Mutating a minibinder against a Treponema DUF2764 family protein

The target, a DUF2764 family protein from Treponema (possibly one domain of it): MSSYCYLITQLPSLLCGAVPPLRYQDFLDCALRFLGRQDAAVLGNISLCPVPARDSTGSRVLDRWGEFEYALRCALARERADRLRWDTPVEVRQCPVAQESVARAARVAVSLDDPLEAEYFLNDARFSFVEGCRPLDPFSSEAVFLYGLQLMLLTHRSRFTMQAGSKAYAALYYTILGAYT

The starting 92-residue minibinder: MKELVELMNWSSHNTFDGEALIQLFLKSKKYSKEEKIEVLKLEIEVVEENLKKAEEIYKKNPKLEKEYLYAKEKLENLKKRLEELLKEVESQ

This is the structural model for those sequences.
């Protein structure tokens, strides 16, 4: 693992629930100037929707993220079915029983009446999980991958903030009048 | 509502529980009847687009026939169910 002290010290701090301090593409362009070829490939494959894979991503942070996110989605599917009094879907029955913290997050999210509020809660829970994966070496490649993942989470969240929500209402109204009238 | 639809579909990705999430959304008291109708129409459009994408992937990868037929069947059943839900909401 290479040390990326110069890159990391250039990056603004990320705060759970905050507006992202830079665009993801700007972070990516900057990071790719410093990353070795292998680390650049790993960074380029970060996903908020990881597919369960038998092979490691090459990053402990991203492997733990993939396991967590898959477990969370399975827990959400179980909780949604339970709320509707449906049988557990066949696709989900083979998922391992989620850890208590994951199962609790799913129950809280599904209990919220507003699905948008549920997604804000889940985004914050995801951010906090990723924070718990922070490597001991703050200048490692793992720290860069963690930063990229958290920045993706904040960027995803920002599409649905109060300011984004106000723009979304206007865009939705215009879309209804233009597309469906 | 397009963004909400995108978010709900993103949230149910990989577990195929999209109908469950949509039905829970329809139970919400935060949205009007008209908003629920709009979301259902948008979700049907998404399913139709996903059917097209699945067919395109299959054409490029004919060895995936079993996977394609499974996905197609699930998507067609979801579309039918969404159309039934749309009629139910419209009749309320």

Binder helix 1 lies against target E119, H156 and F160, and helix 2 runs along target A77, R80, L84 and W86. The following loop meets target D113 to P115, while helix 4 reaches target E91. All structures and outcomes here come from computation rather than lab measurement. Mutations are always in the binder, and each trial is compared with the reference, meaning the best design so far.

1. With L7V and W10A, the binder is expected to bind more tightly. In helix 1, valine keeps leucine's contacts with target E119 and F160. Alanine gives up tryptophan's packing against target L48, C49, R126 and H156 but retains a backbone hydrogen bond to R73. The binder shifts, bringing its S12 and H13 against target R73, so shedding bulk may let it settle better. Both mutations enter the reference.

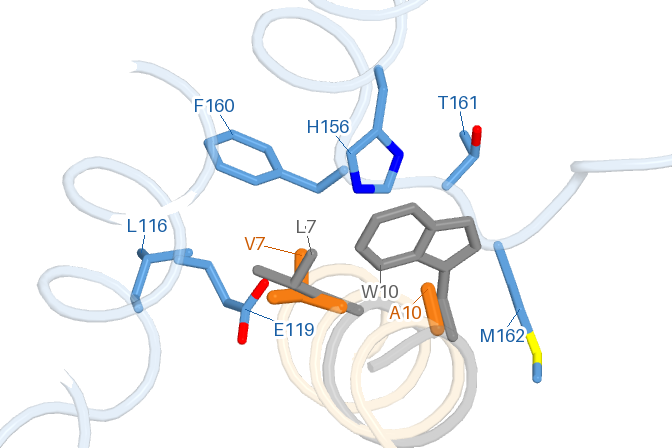
W10A and L7V near target E119, H156 and F160, with the old binder laid onto the new pose, old side chains gray, new ones orange and target residues blue. Only one of the repeated predictions is pictured each time, with dashes for its possible hydrogen bonds; some don't hold up in repeat predictions, and the text doesn't count them.

2. The L21W/E67V variant is predicted to bind less strongly. In helix 2, tryptophan keeps leucine's contact with target R80 and adds a hydrogen bond to target E119. Position 67, in helix 4, has no stable contact either way. The binder docks differently, perhaps to accommodate the large indole, and the reference stands.

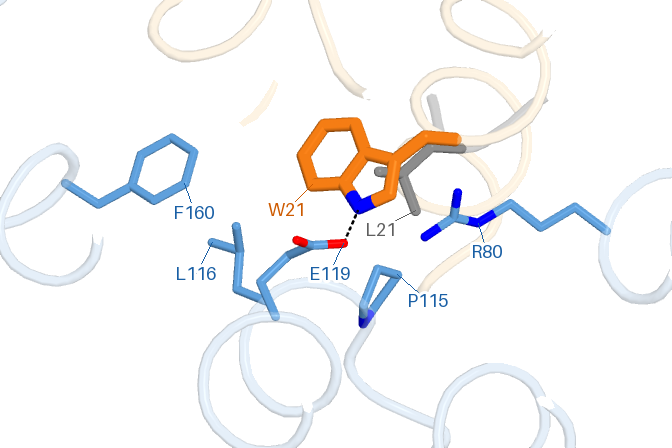
L21W beside target R80, P115 and E119.

3. K29N with K74Y is predicted to weaken binding greatly. Loop residue 29 bonds to target D113 through its backbone in both versions, and helix 4 residue 74 has no lasting partner in either. The pose shifts and binder F16 leaves target A81, but the contacts hardly explain so large a drop. Neither mutation is kept.

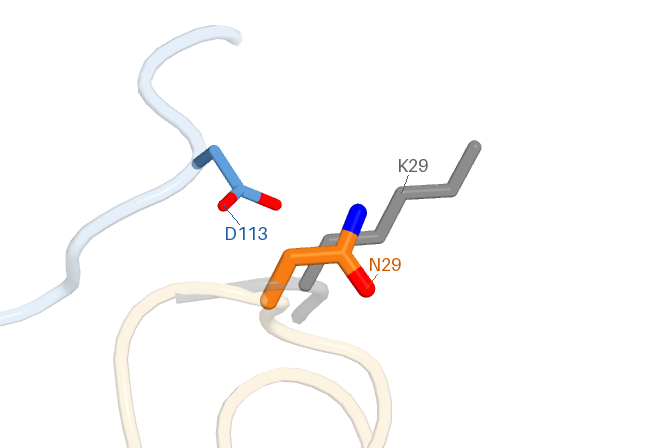
K29N beside target D113.

4. The H13I and L21Y mutations boost predicted affinity. In the loop after helix 1, histidine touches target Y70 and R73, whereas isoleucine rests against target R73, C74 and A77. Tyrosine at 21 keeps the contact with target R80, adds packing against P115 and E119, and hydrogen bonds to that glutamate. A ring tipped with a hydroxyl plausibly suits this partly nonpolar, partly charged patch, although either mutation could drive the gain. Both are carried forward.

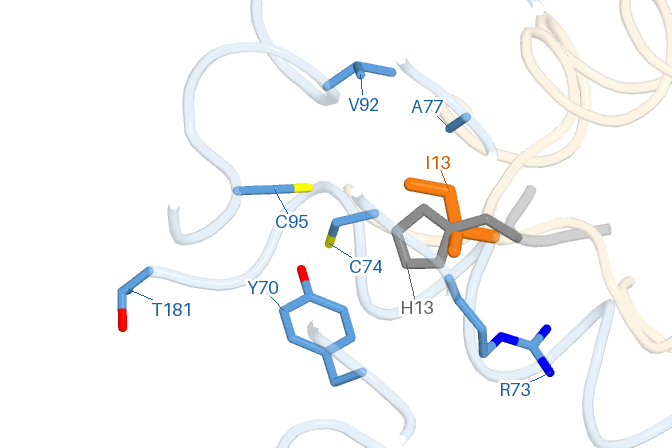
H13I among target Y70, R73, C74 and A77.

5. With D17E and K74D, the binder is expected to bind much less tightly. Glutamate at 17, in helix 2, still touches target A77 but loses aspartate's salt bridge to target R80. In the current reference, binder K74 pairs with target E91, and reversing its charge removes that bridge too. Losing both ion pairs is a likely cause, and the mutations are dropped.

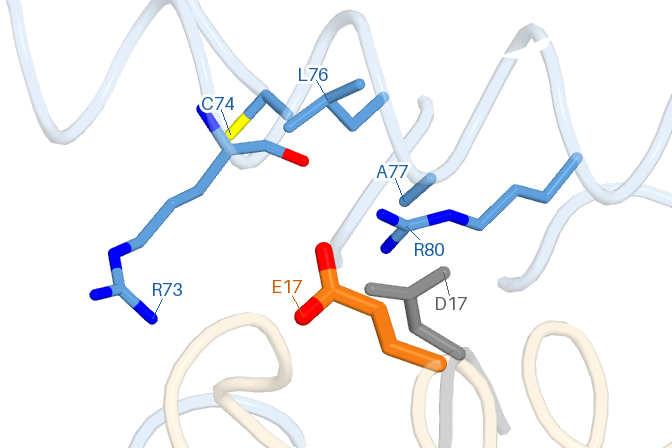
D17E near target R73, A77 and R80.

6. The Y21Q/E67L variant is predicted to bind far less strongly. Glutamine stays against target R80 but loses tyrosine's contacts with target P115 and E119, suggesting that a flexible amide cannot stand in for the ring. Binder E67 touches target I176 in this reference, and leucine loses that contact as well. The reference is unchanged.

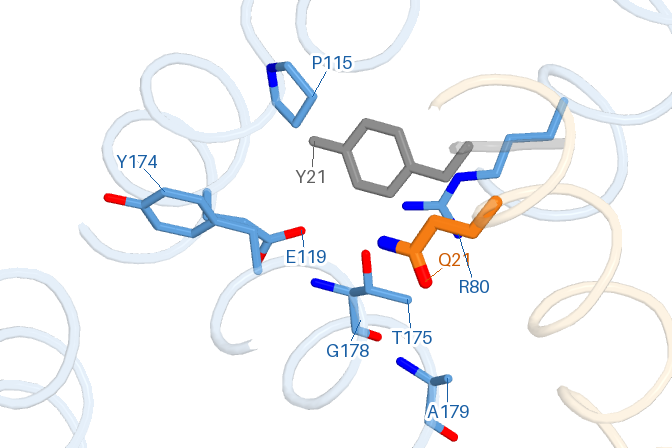
Y21Q with target R80, P115 and E119.

7. D17E with L24F sharply weakens modelled binding. The longer acid at 17 forms its salt bridge with target R73 instead of R80. Binder L24, in helix 2, nestles against target R80, R83 and L84, while phenylalanine trades L84 for V110. The binder takes a different pose, possibly because two anchors on one helix change together. Neither is retained.

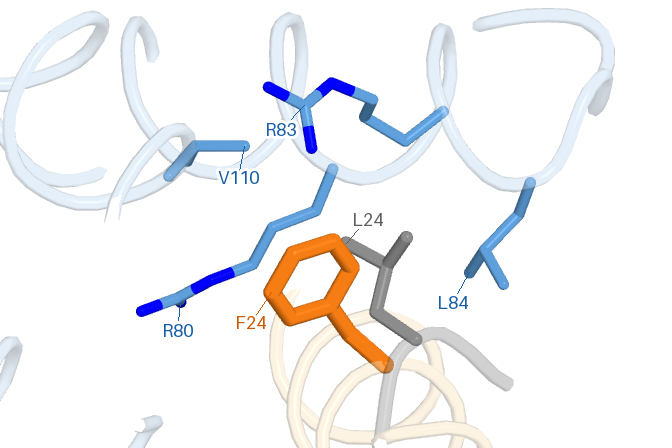
L24F among target R80, R83, L84 and V110.

8. The L24W and Y70R mutations severely compromise predicted affinity. Tryptophan abandons leucine's three partners for target V110 and P115, hydrogen bonding to the V110 backbone. In helix 4, arginine loses the hydrogen bond from binder Y70 to target E91. The docking changes, which could mean that the indole is too big for leucine's niche. The reference stays.

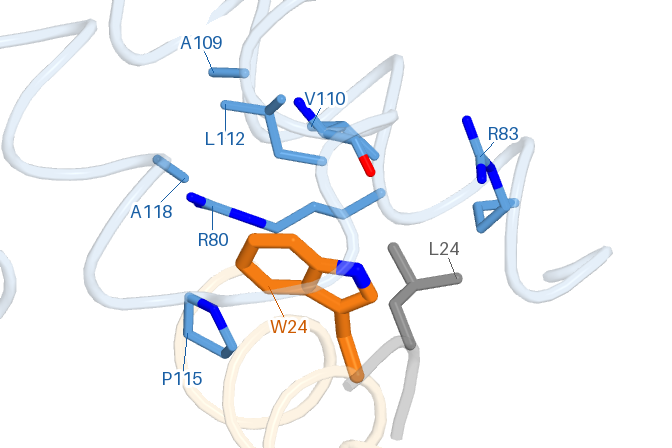
L24W near target R80, R83, V110 and P115.

9. With F16R and L24E, the binder is expected to bind far less tightly. In the reference, F16 on binder helix 2 sits against target A81, W86, P89 and V92, and binder L24 covers target R80, R83 and L84. The variant cannot be placed reliably, so its contacts are unknown. Putting charges at two hydrophobic packing positions is a plausible cause, and both are discarded.

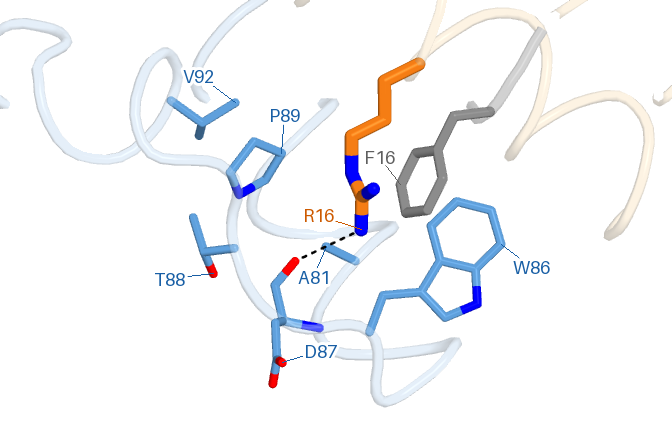
F16R with target A81, W86, P89 and V92.

10. The A10I/L24Q variant is predicted to bind much less strongly. Isoleucine, whose branched side chain suits helices less well than alanine's methyl, loses the backbone hydrogen bond to target R73. Glutamine exchanges leucine's packing for a hydrogen bond to the backbone of target V110. The binder sits differently, and neither mutation is carried on.

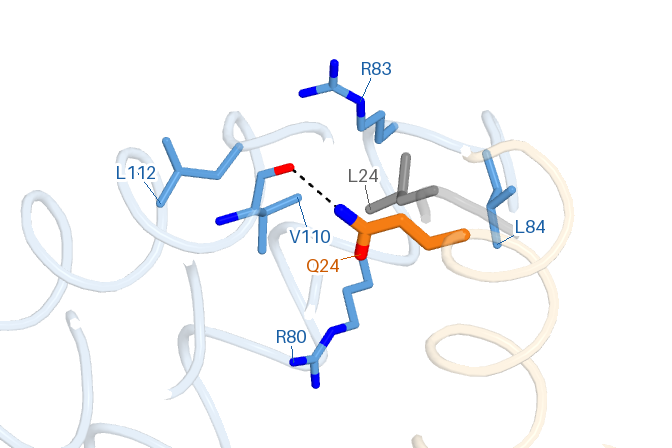
L24Q near target R80, R83, L84 and V110.

11. M8L with Y21Q is predicted to weaken binding. Binder M8, in helix 1, and Y21 both touch target P115, and neither replacement does. Glutamine hydrogen bonds to target R80 instead of E119, while binder S11 loses its bonds to both. As in trial 6, the missing ring may matter, but a second mutation clouds the comparison. The reference holds.

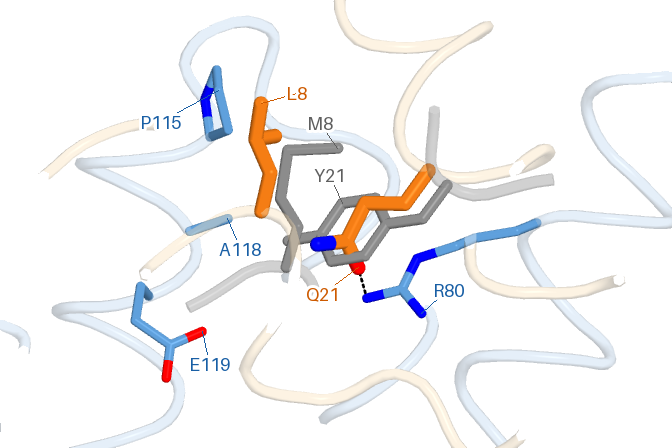
Y21Q and M8L around target R80, P115 and E119.

12. The A10Y and G18A mutations raise computed affinity. Tyrosine keeps the backbone bond to target R73, adds another hydrogen bond to it, and packs against target L48, C49, R73, E119, H156 and K167. It reclaims much of the surface that tryptophan vacates in trial 1, so an aromatic ring apparently can fit here. Position 18 makes no stable target contact either way, though alanine may steady helix 2 better than glycine. Binder S11 and Y21 lose their hydrogen bonds to target E119. Both mutations join the reference.

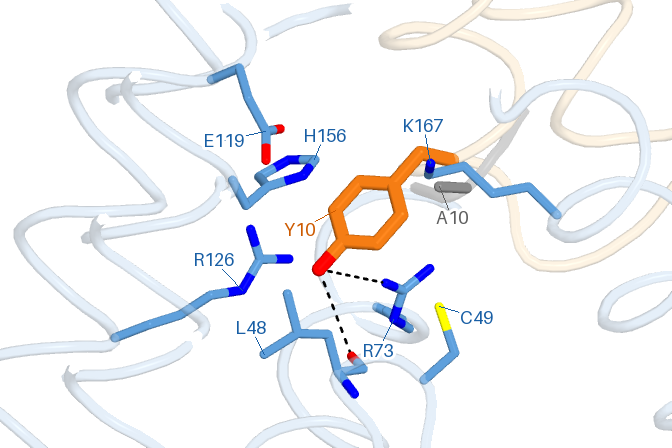
A10Y among target L48, C49, R73, E119, H156 and K167.

13. With L24Q and A54W, the binder is expected to bind much less tightly. Glutamine again swaps leucine's packing for a bond to the target V110 backbone. In helix 3, alanine fits against target L172, whereas tryptophan only grazes target I176 and L177. Poorer packing at both sites may be responsible, and neither mutation is kept.

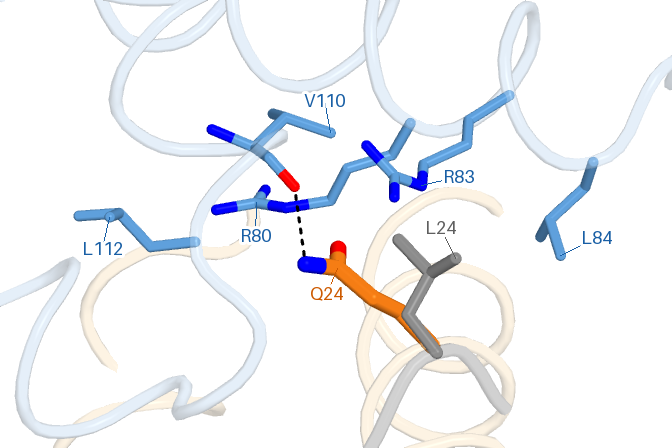
L24Q with target R80, R83, L84 and V110.

14. The L4I/L24F variant is predicted to bind less strongly. In helix 1, isoleucine keeps target L116 but loses P115. Phenylalanine retains all of leucine's partners and adds target V110, yet binder K53 and A54 come away from target Y169 and L172. Extra bulk here may cost fit elsewhere. The reference remains.

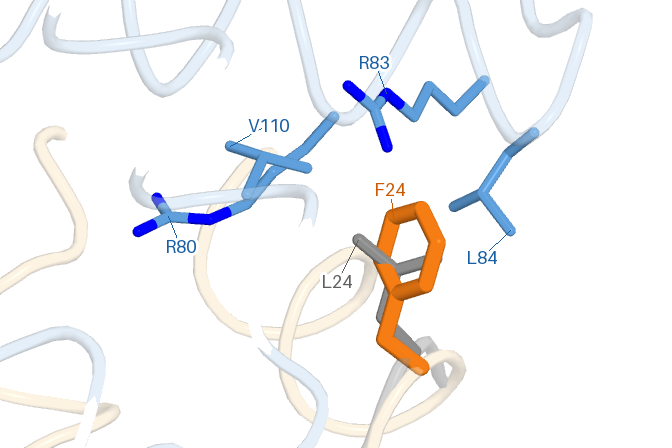
L24F beside target R80, R83, L84 and V110.

15. V7W with K53W weakens predicted binding. Tryptophan at 7 keeps target E119 and F160, loses P115, and adds N123, H156 and R157. In helix 3, residue 53 moves from target Y169 to Y173 and I176. Meanwhile binder Y10, A54 and E67 lose target E119, L172 and I176, respectively. These mixed changes give no clear explanation, and both mutations are dropped.

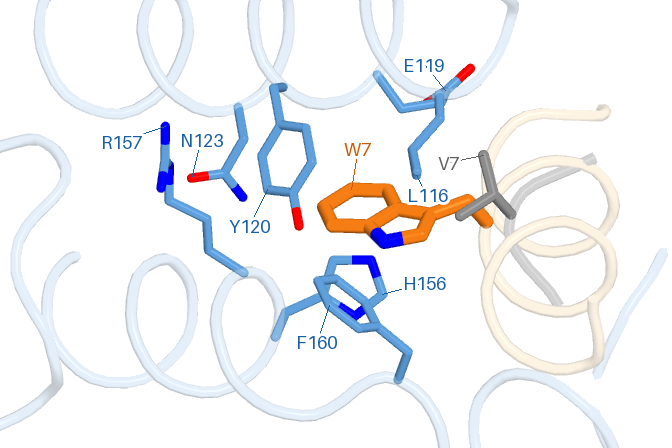
V7W among target E119, N123, H156, R157 and F160.

The best design comes from trial 12. It carries L7V, W10Y, H13I, G18A and L21Y relative to the start and is predicted to bind far more tightly.

Its sequence: MKELVEVMNYSSINTFDAEAYIQLFLKSKKYSKEEKIEVLKLEIEVVEENLKKAEEIYKKNPKLEKEYLYAKEKLENLKKRLEELLKEVESQ

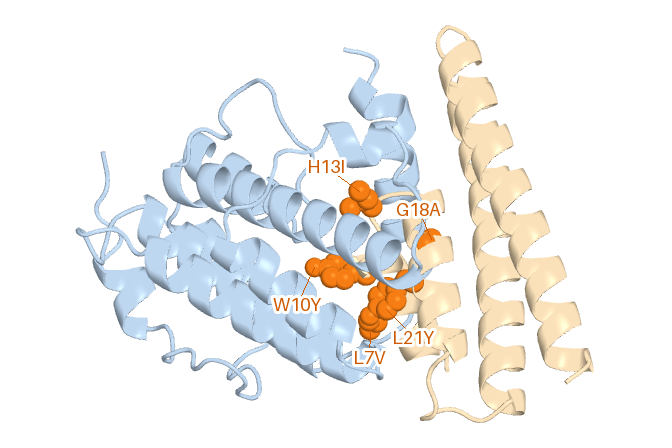
The final complex, with the target pale blue, the binder pale orange and side chains that differ from the start as orange spheres.

So what does this target want? The mutations come in pairs, so preferences at single positions are inferences. The predictions favor tyrosine at binder position 10, against target L48, C49, R73 and H156, and at 21, spanning target R80 and P115. They also favor compact hydrophobic residues nearby: valine at 7 against target F160, isoleucine at 13 against target C74 and A77, and possibly alanine at 18 for helix stability.

Along helix 2, they favor keeping phenylalanine at 16 by target W86, aspartate at 17 paired with target R80, and leucine at 24 against target R80, R83 and L84. Every variant replacing that leucine, whether with an aromatic, polar or charged residue, fares worse. The binder's loop at 28 to 31 supplies polar contacts to target D113 and D114, while helices 3 and 4 cover target Y169, L172 and I176.

The predictions argue against lengthening binder D17, making K74 acidic, or putting glutamine at 21. Tryptophan also calls for caution, since every variant introducing one has weaker predicted binding, even when it adds contacts.